The binder, an antibody Fv, covered a patch of a sporulation-control protein from Bacillaceae where strands bearing polar and charged side chains meet a loop containing aspartate, alanine, phenylalanine and prolines.

Target sequence: MFSKLMCRFGIGATKIDLVLNKKEFRPGDVIKGEYELTGGRVEQKLKRIETDLLQYEDNRSSVLHQNTILSSSTMKANEQRTIHFSCRLSDAFPPSSEKVSYKFVTRLVFDDGVNSVDHDEFQILV

Starting design: VH: QVQLVQSGAEVKKPGASVKVSCKASGYTSRYYLINWMRQAPGQGLEWMGWISIGYDRLKYADKFQGRVTFTLDTSISTAYMELSRLRSDDTAVYYCARSTVSNLYFPYWGQGTLVTVSS VL: DVVMTQSPLSLPVTLGQPASISCRSSQSVTDSNGNSDLHWYLQKPGQSPQLLIYKASNRASGVPDRFSGSGSGTDFTLKISRVEAEDVGVYYCMQSYHSPHTFGQGTKLEIK

In silico complex, binder last:
Amino acid sequence: MFSKLMCRFGIGATKIDLVLNKKEFRPGDVIKGEYELTGGRVEQKLKRIETDLLQYEDNRSSVLHQNTILSSSTMKANEQRTIHFSCRLSDAFPPSSEKVSYKFVTRLVFDDGVNSVDHDEFQILV
Amino acid sequence: QVQLVQSGAEVKKPGASVKVSCKASGYTSRYYLINWMRQAPGQGLEWMGWISIGYDRLKYADKFQGRVTFTLDTSISTAYMELSRLRSDDTAVYYCARSTVSNLYFPYWGQGTLVTVSS
Amino acid sequence: DVVMTQSPLSLPVTLGQPASISCRSSQSVTDSNGNSDLHWYLQKPGQSPQLLIYKASNRASGVPDRFSGSGSGTDFTLKISRVEAEDVGVYYCMQSYHSPHTFGQGTKLEIK
């Protein structure tokens, strides 16, 4: 009871980290990496992993791409799990600059509505 | 609300050039691309490339590299496609269509411009 | 270039009956996450193409739910559950995963 309630407030919840194989890419590249999940203090049922590709320009953000992995699996306490990630960059995306930047925002969503969030910046070269 | 209005039909001789305009109305964004396609009579569609509205980038399909030029006049929200050294097999309806930098499919098309190349 | 092959090329259909159109690509147009850059257009007689389905299975705005798309990798299908008179025209698949972007040769749907 207590541990499950604390996980609903993010305390001791399963964590997610997106680890990219590299952080610099060219237009049209396929970005590859892994989701690394680390179970928390209690068992949690996963609902989905959502990854947004965001572009930032002049203090505005735009979601350029969304990827969702549906899951009905259970993460045991302290379990470690790896899931493959890839994302193809449109060759129409502008290169990174002082005014244009890119990142992934990853959300791990559980049945109870609690989320773990991760941020990963990367560069698009000329 | 979003409309792409193209210039009228043209008749050209082999060796000439043609310039087709595509005027966009409605909301615009620096994230939009103007794509160009053509369709020969009784034939399928062929993608020619795109020009970015906001990022000074363009791409030509290899088949058209060296003969096609895309330009943009943002002051009048108009994209242009110029095809040079015309041949009879360039006879086609030329279309502009809008996509975004991230979603390369076309919910909005111009009405088409018939270009006839005949001697 | 990725070749998109549609079948059939001619599709006569009785009003109210289902129709199915196949599109096959010479290379996969689906990424490792399962996202397909495969789109369907309808060109009605005398009109510009109009988007029907984007990314294999998503209906464009205003497209009736009798249209559905499915498939992945190299094999894709457009289905019309009950053909209506306004469905007459040429159907094209298009891939935008590889450059240059390429269209199928078209499927002409007619009422018989």

Nothing was measured at the bench; all structures and effects on binding were computed. Binder residues carry H: or L: for the heavy or light chain, target residues have no prefix, and numbering is sequential along each chain. Each candidate was built on and compared with the working design, the best up to that point.

## Candidate 1

L:Asn33→His replaced a CDR-L1 residue that lay against Ser86 and hydrogen-bonded to its backbone. The replacement weakened predicted binding. The variant could not be placed reliably on the target, but a ring may fit poorly where a compact amide reached the backbone.

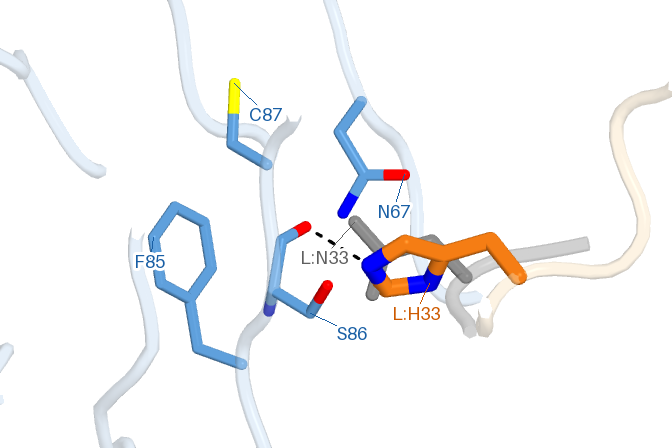
L:Asn33→His near Asn67 and Ser86, with the old side chain gray, the new one orange and target residues blue. Each close-up shows one of several predicted models, with close polar atoms joined by dashes; only those that persist from model to model count as bonds in the text.

## Candidate 2

L:Tyr97→Leu removed the CDR-L3 ring that rested against Arg88. Afterwards, the binder showed a computed loss in affinity relative to the working design. Its position was uncertain. A flat aromatic face can lie along arginine, which branched leucine presumably does less well.

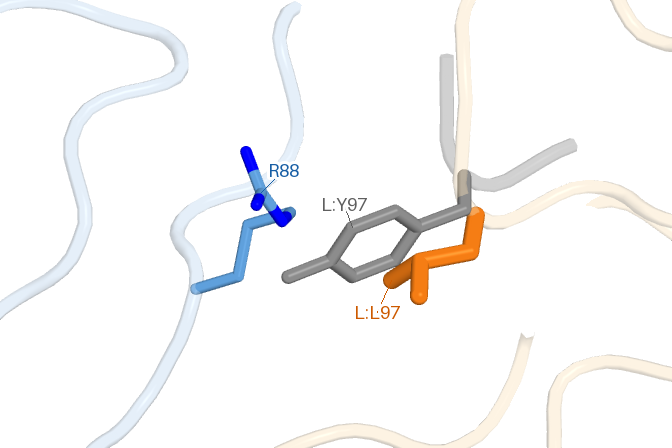
L:Tyr97→Leu beside Arg88.

## Candidate 3

L:Ser32→Arg + L:Tyr97→Gly changed a hydrogen-bond partner of Ser86 and the ring against Arg88. The pair probably impaired binding, by the model's estimate. No dependable complex emerged. Either the bulky new cation or the missing ring could have been responsible.

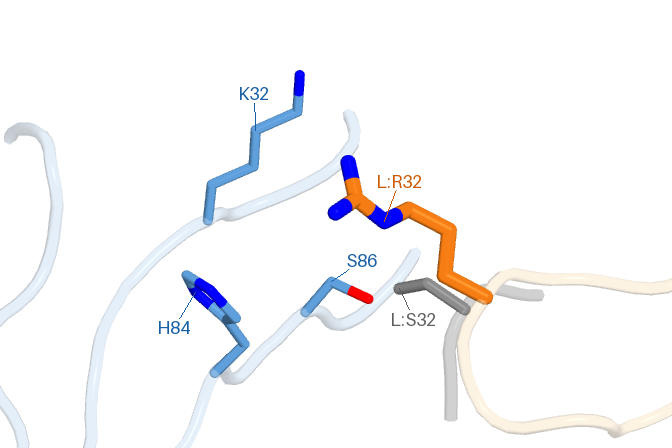
L:Ser32→Arg near the target's Lys32, His84 and Ser86.

## Candidate 4

L:Tyr97→Phe took only the hydroxyl from the side chain touching Arg88. The predicted result was about level with the working design, which was retained. Phenylalanine still met Arg88, suggesting, alongside the leucine result, that the ring mattered more than its hydroxyl.

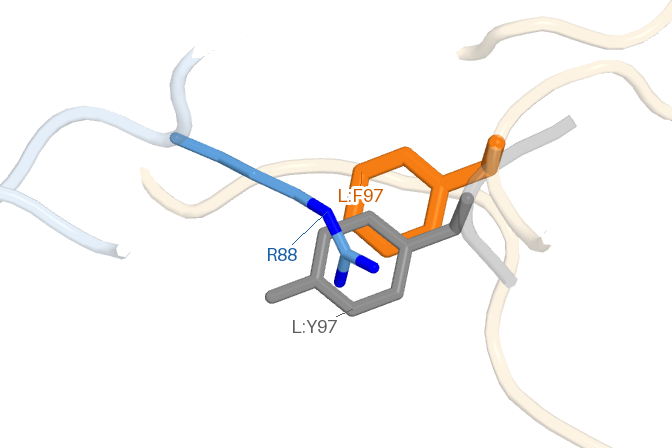
L:Tyr97→Phe beside Arg88.

## Candidate 5

H:Arg57→Val shortened a CDR-H2 side chain that hydrogen-bonded to the Asp91 backbone and leaned on Pro95. The model suggested that this left affinity lower than before. The new contacts could not be established, but valine lacks both the reach and the donor groups that this site probably requires.

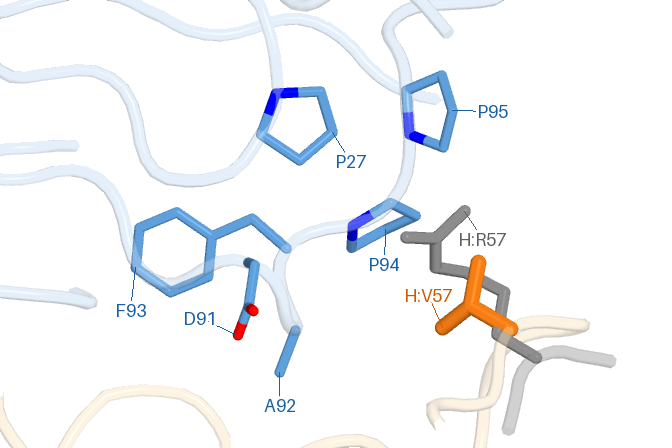
H:Arg57→Val with Pro27 and the loop from Asp91 to Pro95.

## Candidate 6

H:Tyr31→Ser replaced a CDR-H1 residue that touched and hydrogen-bonded to Gln55 and Ser62. According to the prediction, the variant bound much like the working design, and it was not carried forward. Serine made no lasting contact, so tyrosine's interactions apparently brought little net benefit. A hydrogen bond at an interface must repay the cost of taking its partners away from water.

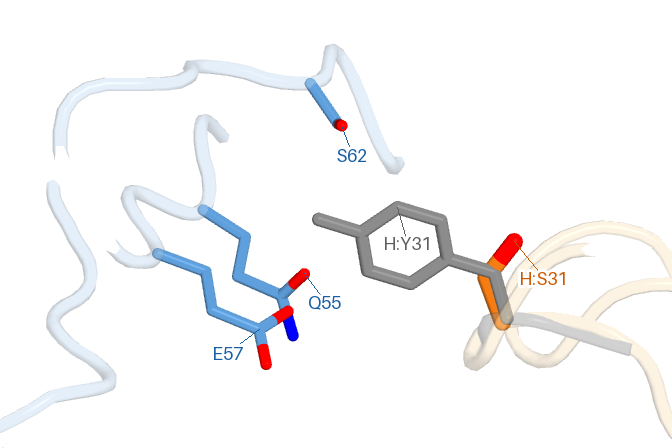
H:Tyr31→Ser near Gln55, Glu57 and Ser62.

## Candidate 7

H:Tyr55→His + L:Tyr97→Leu altered a CDR-H2 tyrosine that hydrogen-bonded to Glu57 and lay against Pro94, together with the ring at Arg88. The pair weakened modelled binding and gave no trustworthy arrangement. The leucine had been unfavorable alone, so histidine's share remained unknown.

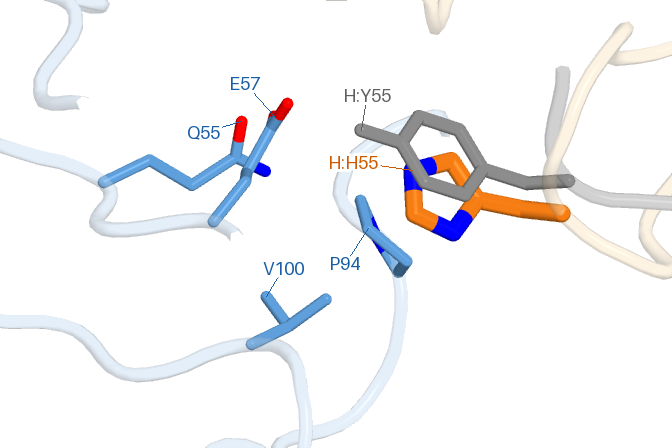
H:Tyr55→His among Gln55, Glu57, Pro94 and Val100.

## Candidate 8

L:Ser32→Ala removed the hydroxyl from a hydrogen-bond partner of Ser86. After this replacement, computed affinity roughly matched that of the working design, which stayed in place. Alanine had no persistent contact, and H:Arg30 lost its close packing with Glu57. Neither interaction seemed to contribute much.

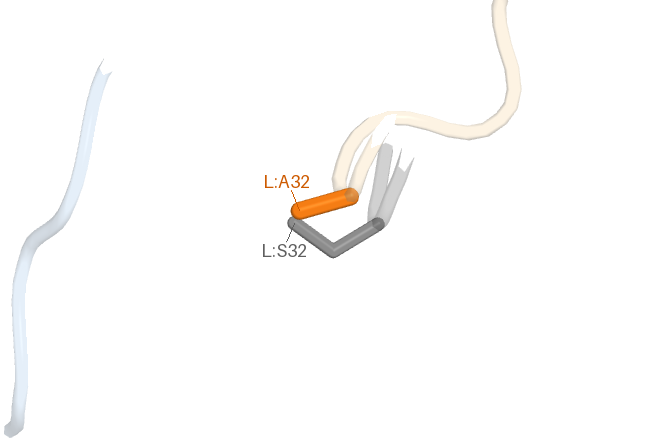
L:Ser32→Ala, with the old binder laid onto the new pose and no target residue near enough to draw.

## Candidate 9

H:Leu33→Pro + L:Asn33→Ser changed the residues meeting Ala92 and the Ser86 backbone, respectively. The prediction was that they probably impaired binding. The binder's placement was unresolved. Proline might have distorted CDR-H1, or serine might have fallen short of the strand; the two effects could not be separated.

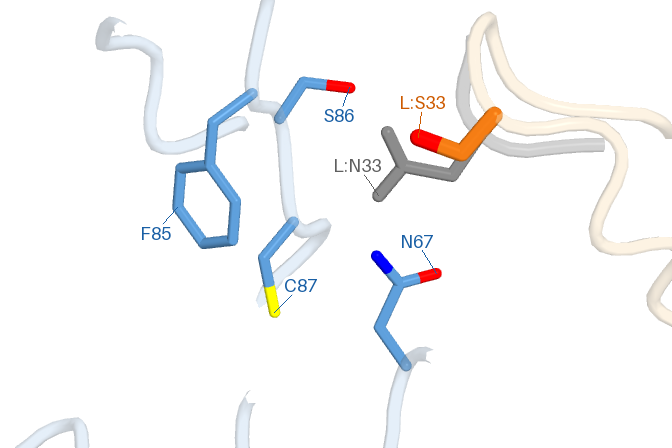
L:Asn33→Ser near Asn67 and Ser86, with the variant laid onto the earlier design's pose.

## Candidate 10

H:Val101→Trp enlarged a CDR-H3 residue that nestled against Ala92 and Phe93 while its backbone hydrogen-bonded to Ser90. The computed result was a regression from the working design. No convincing bound position was found, perhaps because an indole is too large for the space valine occupied.

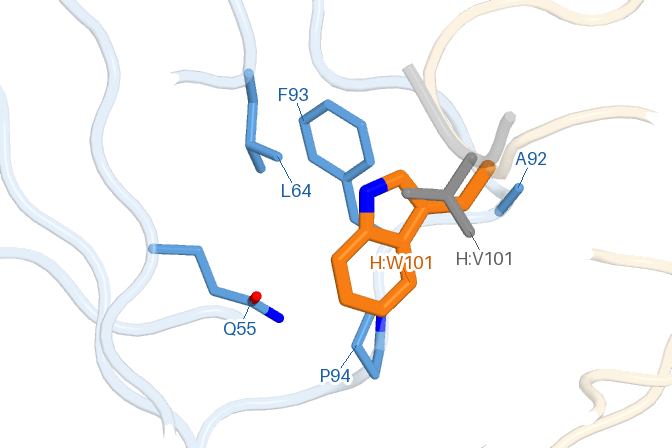
H:Val101→Trp near Leu64, Ala92 and Phe93.

## Candidate 11

H:Tyr55→Arg put a positive charge in place of the tyrosine spanning Glu57 and Pro94. The model suggested that affinity ended up lower than before, with the geometry left in doubt. Arginine could in principle pair with glutamate, but it seemingly could not substitute for a ring holding a hydroxyl in position.

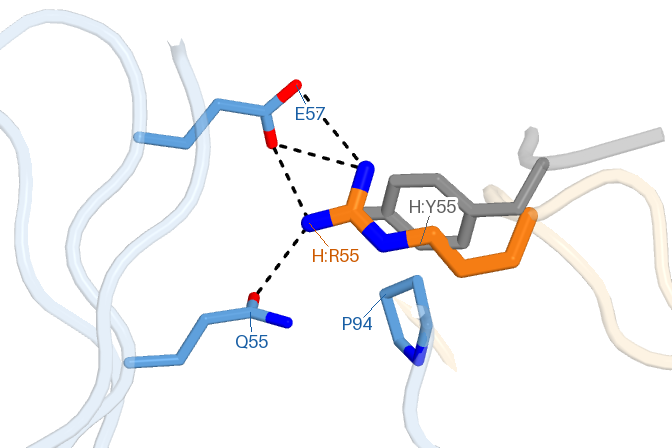
H:Tyr55→Arg near Gln55, Glu57 and Pro94.

## Candidate 12

H:Tyr31→Asn placed a small amide where tyrosine had engaged Gln55 and Ser62. According to the prediction, this variant bound far better, and it became the working design. Asparagine kept a hydrogen bond to Gln55, gave up Ser62 and touched Leu64. Elsewhere, the L:Tyr97 backbone gained a hydrogen bond to Arg88, while H:Val101 lost contact with Phe93. One reading is that asparagine reached Gln55, which serine had not, without tyrosine's bulk, letting the binder settle more favorably.

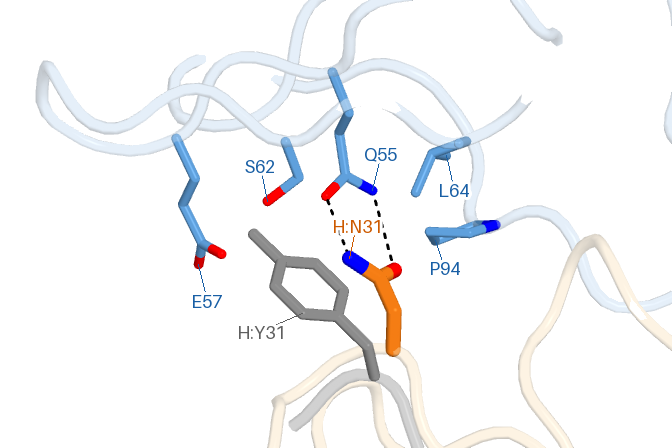
H:Tyr31→Asn near Gln55, Ser62 and Leu64.

## Candidate 13

L:Ser32→Asp + L:Tyr97→Phe changed the serine hydrogen-bonded to Ser86 and the tyrosine that held Arg88 through packing and a backbone hydrogen bond. The pair improved predicted binding, and both replacements joined the working design. Aspartate kept the bond to Ser86 and also fitted closely against it, while phenylalanine preserved the Arg88 contacts. Phenylalanine alone had been neutral, which points to aspartate, although that comparison used an earlier working design. The target's nearby Lys32 might favor a negative charge, but no salt bridge appeared.

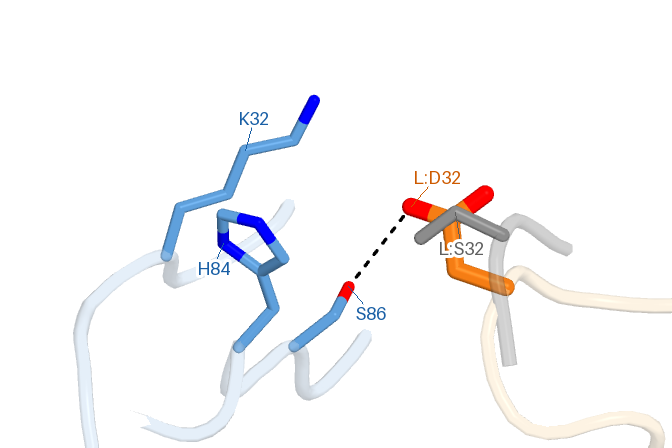
L:Ser32→Asp near the target's Lys32, His84 and Ser86.

## Candidate 14

H:Asn31→Ser shortened the residue hydrogen-bonded to Gln55. The binder then showed a predicted loss in affinity relative to the working design. Serine again found no stable partner. H:Tyr55 picked up a hydrogen bond to Gln55 and H:Val101 regained Phe93, but these apparently did not compensate for the amide. Serine had tied with tyrosine and now trailed asparagine: an outcome depends on the residue being replaced.

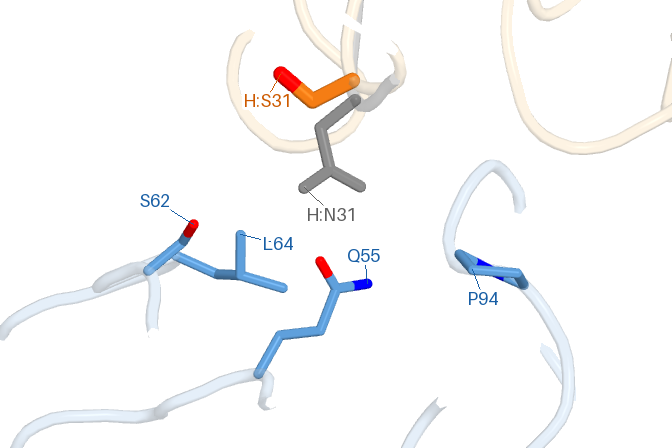
H:Asn31→Ser near Gln55, Ser62 and Leu64.

## Candidate 15

H:Tyr55→Met exchanged the tyrosine at Glu57 and Pro94 for a flexible, nonpolar side chain. In the model, this probably impaired binding. Methionine still touched Pro94 but made no hydrogen bond to Glu57, suggesting that nonpolar contact alone was insufficient. Since arginine also fared worse, the site appeared to prefer tyrosine's combination of ring and donor.

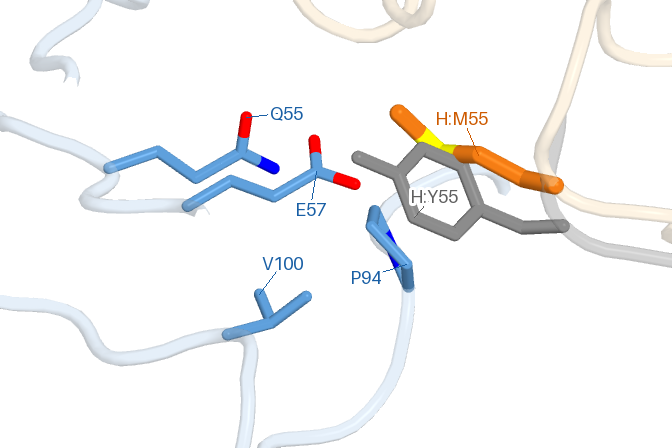
H:Tyr55→Met among Gln55, Glu57, Pro94 and Val100.

## The final design and the target's preferences

The best design overall was candidate 13, carrying H:Tyr31→Asn + L:Ser32→Asp + L:Tyr97→Phe. It was predicted to bind far better than the start, and its interface was modelled with confidence.

Final design: VH: QVQLVQSGAEVKKPGASVKVSCKASGYTSRNYLINWMRQAPGQGLEWMGWISIGYDRLKYADKFQGRVTFTLDTSISTAYMELSRLRSDDTAVYYCARSTVSNLYFPYWGQGTLVTVSS VL: DVVMTQSPLSLPVTLGQPASISCRSSQSVTDDNGNSDLHWYLQKPGQSPQLLIYKASNRASGVPDRFSGSGSGTDFTLKISRVEAEDVGVYYCMQSFHSPHTFGQGTKLEIK

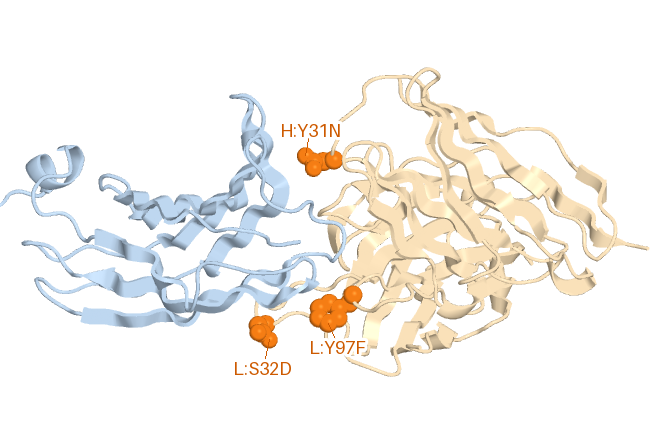
The whole final complex, with the target pale blue, the binder pale orange and the side chains that differ from the start as orange spheres.

The predictions favored a heavy chain that gripped the loop from Ser90 to Pro95: compact H:Val101 against Ala92, long H:Arg57 reaching the Asp91 backbone, and H:Tyr55 linking Pro94 with Glu57. Beside these, a small amide at H:31, hydrogen-bonded to Gln55, gave the largest predicted gain. H:Leu33, H:Trp50 and H:Ser102 added packing, and H:Arg30 and H:Lys59 formed salt bridges with Glu57 and Asp91, though none of these was varied alone.

In the light chain, the predictions favored asparagine at L:33 for the Ser86 backbone, an aromatic ring at L:97 against Arg88, and probably aspartate at L:32. They argued against tryptophan's bulk at H:101, a short nonpolar residue at H:57, arginine or methionine at H:55, serine or tyrosine at H:31, histidine at L:33, and giving up the ring at L:97.